# Side-chain swaps in an antibody Fv against a TipAS domain protein

The target was a bacterial TipAS antibiotic-recognition domain-containing protein.

Target sequence: MPMAKRRRQPRRPREKSPTVSYTDPQGNVLELRERLSAATIAKIGEPPASHAASLEDAWARREEALFERLAVSWEISGLPLDDQKMLLGRYRMAAPDERAWVRRTIAEHLERHIPELT

Starting Fv, with heavy (HC) and light (LC) chains each numbered sequentially: VH: QVQLVQSGAEVKKPGSSVKVSCKASGGNTTFQRIHWVRQAPGQGLEWMGEIIFGFYAIDYNQRFKGRVTITADESTSTAYMELSSLRSEDTAVYYCARRHYIDGYVRIDIWGQGTLVTVSS VL: DIVMTQTPLSLSVTPGQPASISCRSSQSLVDSDGNSLLHWYLQKPGQSPQLLIYEASNRASGVPDRFSGSGSGTDFTLKISRVEAEDVGVYYCMQILQLPYTFGQGTKLEIK

Computed backbone of the complex, before any changes:
Amino acid sequence: MPMAKRRRQPRRPREKSPTVSYTDPQGNVLELRERLSAATIAKIGEPPASHAASLEDAWARREEALFERLAVSWEISGLPLDDQKMLLGRYRMAAPDERAWVRRTIAEHLERHIPELT
Amino acid sequence: QVQLVQSGAEVKKPGSSVKVSCKASGGNTTFQRIHWVRQAPGQGLEWMGEIIFGFYAIDYNQRFKGRVTITADESTSTAYMELSSLRSEDTAVYYCARRHYIDGYVRIDIWGQGTLVTVSS
Amino acid sequence: DIVMTQTPLSLSVTPGQPASISCRSSQSLVDSDGNSLLHWYLQKPGQSPQLLIYEASNRASGVPDRFSGSGSGTDFTLKISRVEAEDVGVYYCMQILQLPYTFGQGTKLEIK
């Protein structure tokens, strides 16, 4: 399992939301919102509307939705991404091992910080 | 409260497969984490793997990789463990257990009743 | 794999007397937050394992206060201050620091 460490917060961001940072084996840093709103938690907690979709497709869409709602910044090779559209795009293009690391990191994050979902 | 109810005992021949089910009821089950642990007669406990519902996040003990397949059906809140190419030494009670994170601590505190699988010729 | 070693493997105790079980890991069980990720279970005859102590020293709900856990790093102890007939069974330590999760061999407790 990858080890995650808390990143030092920048001085005086424009809007303060607590975050937690996680470092992958290559030294890249993913910063996630510590909490989600009650409405977002309820929405993510709903069973997928499913009929024709495979279970694998439903899981993939939840994973992307979680990443989209949680990710604040992703520093890759020392270069931070913090634009929401660029973050989601980078995630969608991630290699399988990067995606696996993010998935496990989100699972750890939910367990520790958003236990309503676990 | 959360309960885990497992499928009934099975008798199998060497070389065949077995699939044990574990139905979770009660509590929040969206991203629940279910572990599989086995115990041969008169022996200790051995962790086999885990699955997180809602994700495709499955981890196996490498000792069983290639023979164990863990799956889940979110619509029925049921986890499954399938062990293939059975041998006599796979005779054991198979347990499922649920992991919780409560008050800052991880616990694996809810266990199914166990499923005896007997492998004999 | 982290190897978990329990001692003794068998323990015979007169009712009302204390009992102590040791668990040693092949490497530190301390996580990045300083917590020791070691659990203790009791498996009574014919039953599923039941959690006694989580994360080295925290008593699980409904577990009598005569049970206590201590230790950190690689050396852990489960103590029963006064053994009762209902305490018969096999005690296991389990590490949950890293995959695969592993158990000690078990300590069978019997009443003299």
């Amino acid at each position: 399992m990858p080890m995650a460490k808390r990143r030092r917060q920048p001085r005086r961001p424009r809007e303060k939301s607590p975050t937690v940072s996680y470092t992958d084996p290559q030294g890249n840093v993913l910063e996630l919102r510590e909490r989600l709103s009650a409405a977002t938690i309820a929405k993510i907690g709903e069973p997928p509307a499913s009929h024709a979709a495979s279970l694998e497709d439903a899981w993939a869409r939840r994973e992307e939705a979680l990443f989209e709602r949680l990710a604040v910044s992703w520093e890759i090779s020392g270069l931070p991404l913090d634009d929401q559209k660029m973050l989601l795009g980078r995630y969608r293009m991630a290699a399988p091992d990067e995606r696996a690391w993010v998935r496990r990191t989100i699972a750890e994050h939910l367990e520790r910080h958003i236990p309503e979902l676990t | 409260q959360v309960q885990l109810v497992q499928s009934g005992a099975e008798v199998k021949k060497p070389g065949s497969s077995v699939k044990v089910s574990c139905k979770a009821s009660g509590g929040n089950t969206t991203f629940q984490r279910i572990h599989w642990v086995r115990q041969a007669p008169g022996q200790g406990l051995e962790w086999m793997g885990e699955i997180i519902f809602g994700f495709y996040a499955i981890d196996y003990n490498q000792r069983f990789k290639g023979r164990v397949t863990i799956t889940a059906d979110e619509s029925t809140s049921t986890a499954y463990m399938e062990l293939s190419s059975l041998r006599s030494e796979d005779t054991a009670v198979y347990y499922c257990a649920r992991r919780h994170y409560i008050d800052g601590y991880v616990r694996i505190d809810i266990w199914g009743q166990g499923t005896l699988v007997t492998v004999s010729s | 794999d982290i190897v978990m070693t329990q001692t003794p493997l068998s323990l015979s105790v007169t009712p009302g007397q204390p009992a102590s079980i040791s668990c040693r890991s092949s490497q530190s069980l301390v996580d990045s937050d300083g917590n020791s990720l070691l659990h203790w279970y009791l498996q009574k005859p014919g039953q599923s394992p039941q959690l006694l102590i989580y994360e080295a020293s925290n008593r699980a709900s409904g577990v009598p206060d005569r049970f206590s856990g201590s230790g950190s790093g690689t050396d852990f102890t489960l103590k029963i201050s006064r053994v009762e007939a209902e305490d018969v069974g096999v005690y296991y330590c389990m590490q949950i620091l890293q995959l695969p999760y592993t158990f000690g061999q078990g300590t069978k407790l019997e009443i003299k």

All structures and outcomes here came from computation rather than measurement.

## HC F31Y

HC F31, in CDR-H1, lay against target I44, R62, L66, L110 and L117, sharing a backbone hydrogen bond with L117. In the F31Y variant, the predicted hold on the target was weaker. The Fv could not be placed reliably, perhaps because this largely nonpolar patch offered the added hydroxyl no partner. The starting design remained the incumbent.

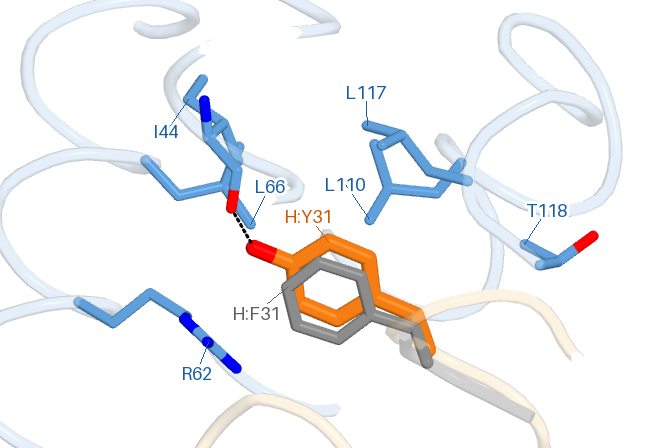
HC F31Y, with the old side chain gray, the new one orange, and target residues including L66, L110 and L117 blue. Here and below, any dashes link polar atoms that lie close in one sampled model; the text goes by what most predictions agree on, which may be fewer bonds.

## HC Y56G

HC Y56, in CDR-H2, rested on target W59. Once Y56G was introduced, the Fv became a tighter binder in the prediction and took over as incumbent. Glycine only grazed target W59, E63 and R103, so the gain may have reflected reduced crowding or a freer backbone.

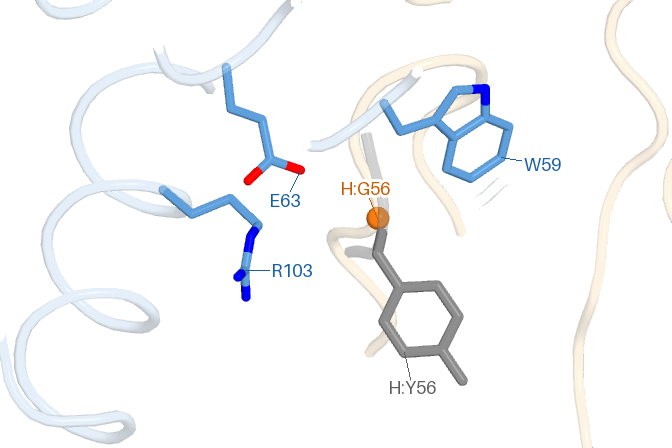
HC Y56G beside target W59, E63 and R103.

## HC F55E

Neighboring HC F55 contacted target E63, L66, R103, I106 and A107. With F55E, computed binding went down sharply, and no dependable pose emerged. Glutamate probably fared badly by bringing a negative charge among nonpolar side chains and close to target E63.

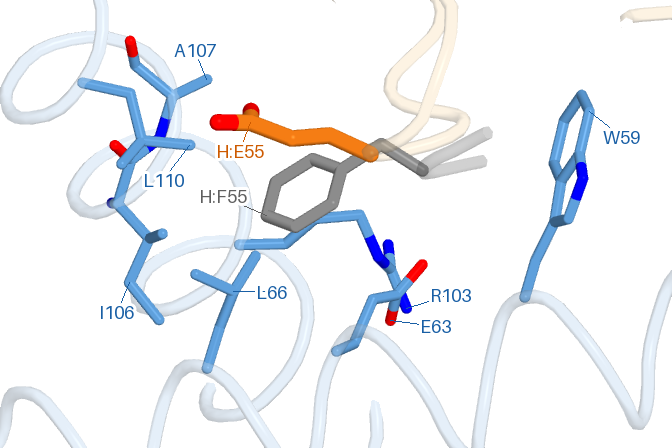
HC F55E overlaid on the incumbent's pose, near target E63, L66, R103 and I106.

## HC F55Y

HC F55Y kept the ring that met those same helical residues and added a hydroxyl. With this swap, affinity was expected to decrease greatly. The pose was again uncertain, and the site seemed to tolerate extra polarity or length poorly. Phenylalanine stayed.

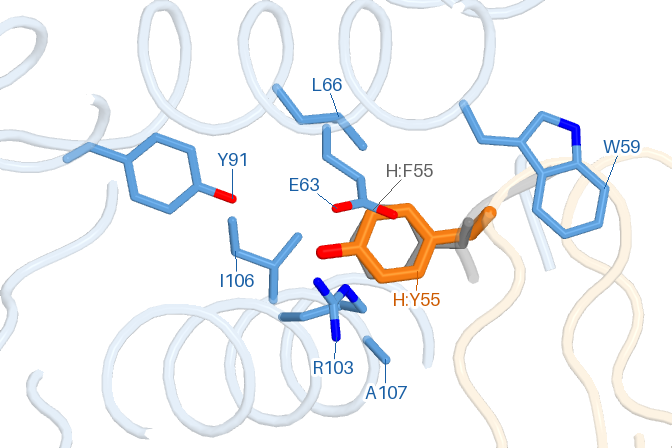
HC F55Y overlaid on the incumbent's pose, near target E63, L66, Y91 and I106.

## HC T30L

HC T30, in CDR-H1, touched target G45. The T30L swap enhanced predicted affinity and was carried forward. Leucine kept that contact and also reached target L117, suggesting that a longer, nonpolar side chain covered more hydrophobic surface.

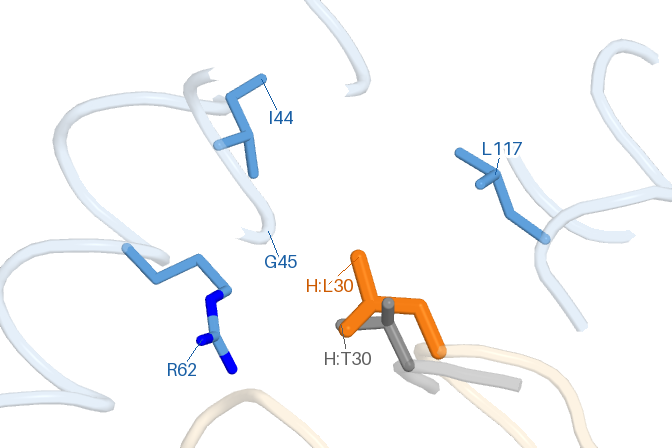
HC T30L with target I44, G45, R62 and L117.

## HC R33Y

HC R33, also in CDR-H1, formed a salt bridge with target E111. For modelled binding, R33Y was strongly unfavorable. The variant had no trustworthy pose, plausibly because neutral tyrosine could not replace the charge pair. The incumbent stood.

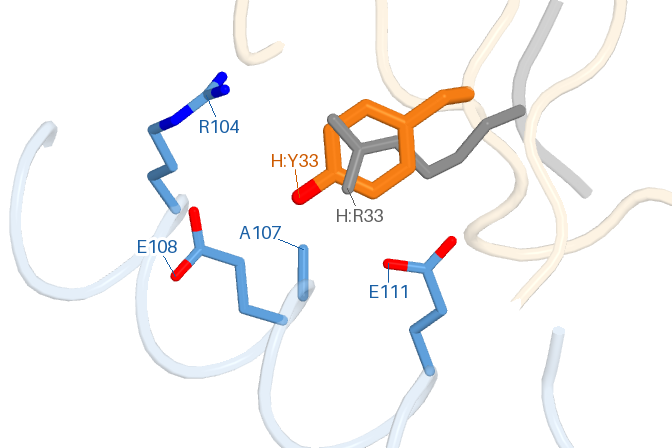
HC R33Y with target R104, A107, E108 and E111.

## HC L30H

The incumbent's HC L30 spanned target G45 and L117. In the L30H variant, the predicted hold was far weaker. Histidine hydrogen-bonded to the G45 backbone but no longer reached L117, while HC T29 and R98 lost their hydrogen bonds to the backbone of target T118. The new polar contact apparently could not repay these losses.

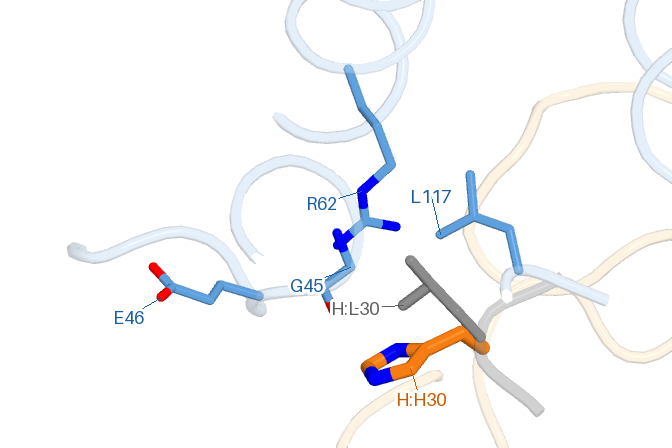
HC L30H with target G45, E46, R62 and L117.

## HC A57W

HC A57, in CDR-H2, touched target R103. Once A57W was introduced, the Fv was predicted to bind more tightly and became the incumbent.

Tryptophan lay against target E63, R103, I106 and A107 and hydrogen-bonded to E63. The pose shifted: HC R33 gained a hydrogen bond to the backbone of target A107, HC F31 traded target L66 for G45, and HC T29 released target T118. The indole probably helped by offering both a broad surface and a hydrogen-bond donor.

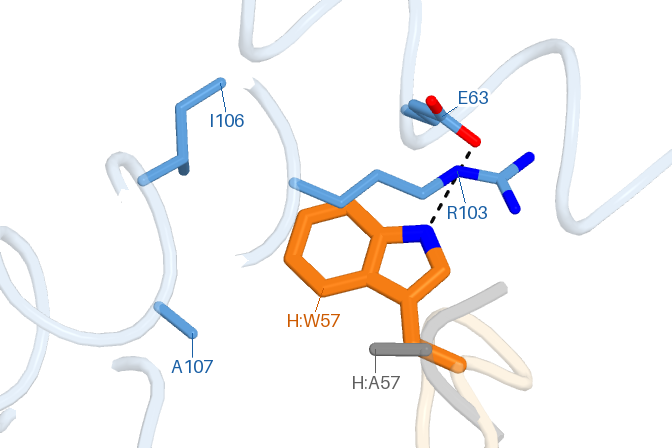
HC A57W with target E63, R103, I106 and A107.

## HC R33K

HC R33 now engaged both target E111 and the A107 backbone. With R33K, computed binding went down steeply, although the charge was conserved.

Lysine made no lasting target contact. HC F31 and R98 gained hydrogen bonds to the target backbone, but HC F31 left target T118 and LC L99 left target R104. Arginine's reach and forked guanidinium group evidently suited the site better, and it was retained.

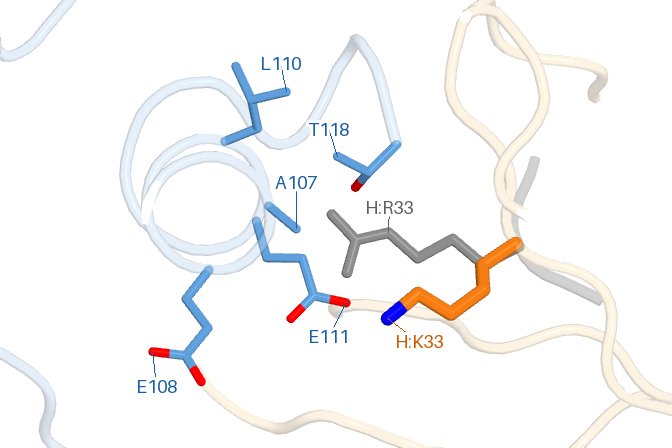
HC R33K with target A107, E108, L110 and E111.

## HC G56L

HC G56 only brushed target W59. With G56L, affinity was expected to decrease, so glycine stayed. Leucine settled against W59 and the pose moved, bringing HC T29 onto target E116, L117 and T118 but separating HC F31 from target G45 and HC R33 from target A107. As with tyrosine, bulk here seemed to hinder the overall fit.

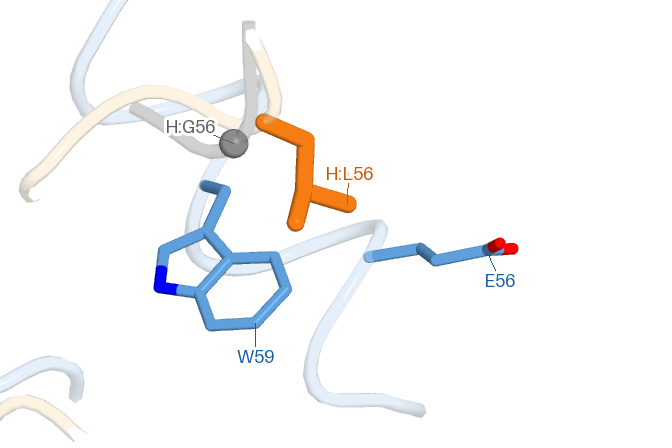
HC G56L beside target E56 and W59.

## HC F55L

In the incumbent's pose, HC F55 met target I44, R62, E63, L66 and L110. The F55L swap greatly enhanced predicted affinity and was kept.

Leucine touched just R62, E63 and L66. HC T29 gained hydrogen bonds to the backbone of target L117 and T118, although HC F31 and R33 lost some contacts. A smaller side chain that was still nonpolar may have let CDR-H1 seat better against the target's C-terminus.

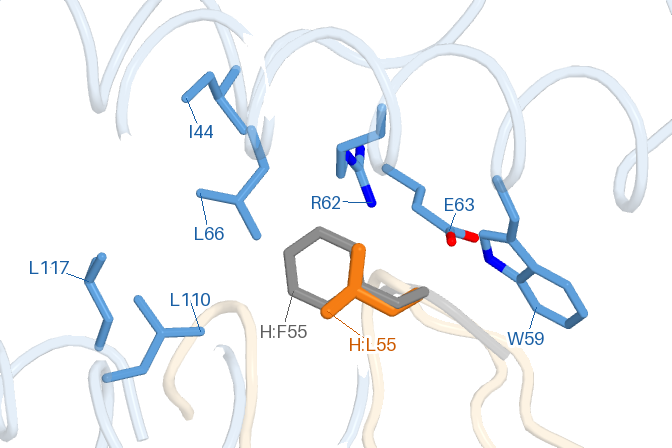
HC F55L among target I44, R62, E63, L66 and L110.

## HC L30S

By now, HC L30 rested only on target G45. For modelled binding, L30S was highly unfavorable. Serine kept that contact and hydrogen-bonded to the G45 backbone, and HC F31 picked up target I44, so the contacts did not explain the drop. Leucine had nevertheless outranked every polar residue tried here, and it remained.

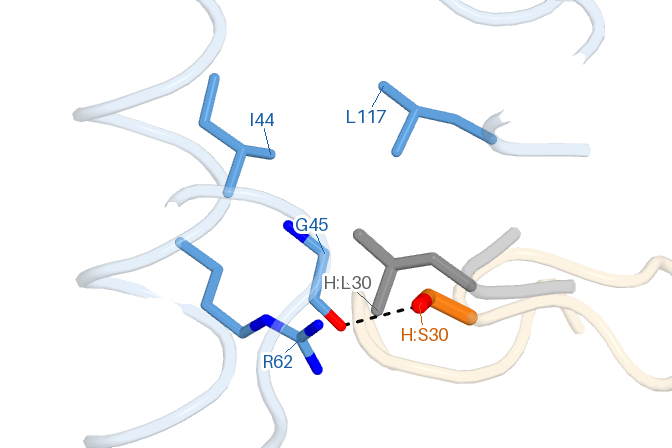
HC L30S with target I44, G45, R62 and L117.

## HC V106I

HC V106, in CDR-H3, skimmed target E111. The V106I swap was roughly neutral with respect to predicted affinity, leaving the incumbent in place. Isoleucine's contact was just as marginal, so its extra carbon presumably found little to meet.

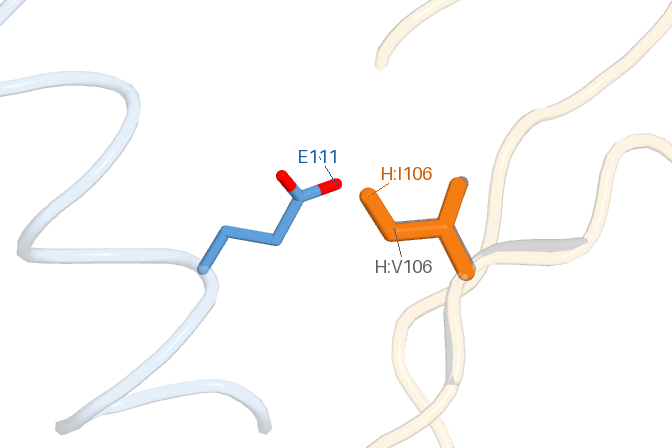
HC V106I beside target E111.

## HC R33E

HC R33 now made only glancing contact with target A107 and E111. In the R33E variant, the predicted hold was much weaker, and no reliable pose was found. Repulsion from target E111 was a likely cause, since charges can act without close contact.

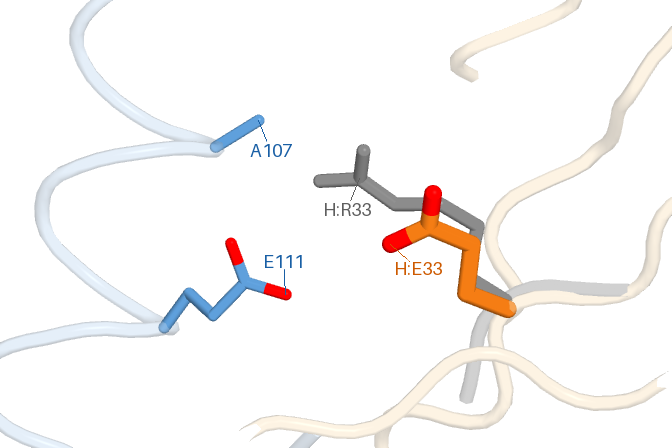
HC R33E overlaid on the incumbent's pose, near target A107 and E111.

## HC T30L/F55L/Y56G/A57W

The best design carried these four swaps. It ranked far above the start, and its interface was predicted with confidence.

Final sequence: VH: QVQLVQSGAEVKKPGSSVKVSCKASGGNTLFQRIHWVRQAPGQGLEWMGEIIFGLGWIDYNQRFKGRVTITADESTSTAYMELSSLRSEDTAVYYCARRHYIDGYVRIDIWGQGTLVTVSS VL: DIVMTQTPLSLSVTPGQPASISCRSSQSLVDSDGNSLLHWYLQKPGQSPQLLIYEASNRASGVPDRFSGSGSGTDFTLKISRVEAEDVGVYYCMQILQLPYTFGQGTKLEIK

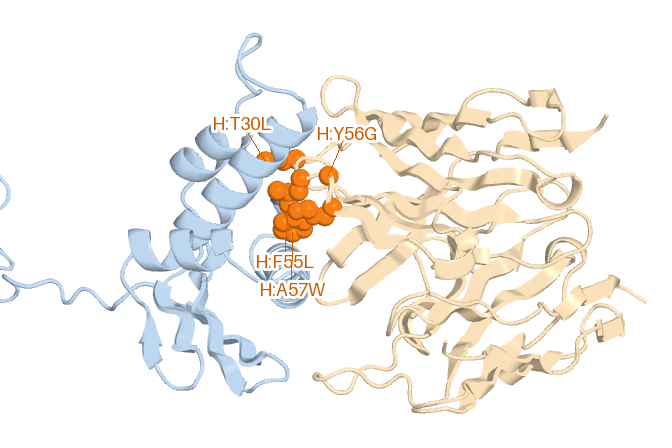
The final complex, with the target pale blue, the Fv pale orange and the HC T30L/F55L/Y56G/A57W side chains as orange spheres.

The predictions favored nonpolar side chains against the target's helices: HC L30 on target G45, HC F31 on target L66, L110 and L117, and HC L55 on target R62, E63 and L66. Size preferences differed sharply along CDR-H2, with glycine favored at HC 56 and tryptophan at HC 57, where it covered target R103 and I106 and hydrogen-bonded to E63. Leucine at HC 55 was tested only with both in place.

Arginine outranked every alternative tried at HC 33, near target E111, even where its contacts were faint. Other positions supported the modelled interface but were never varied. Salt bridges joined HC R99 to target E111, HC E74 to target R62, and LC D31 and D33 to target R112. HC Y101 lay on target E111 and R112, while HC T29 and R98 hydrogen-bonded to the target's C-terminal backbone.

The predictions argued against polar side chains at HC 30 or 55, a hydroxyl on HC F31, bulk at HC 56, and replacing HC R33, even with lysine.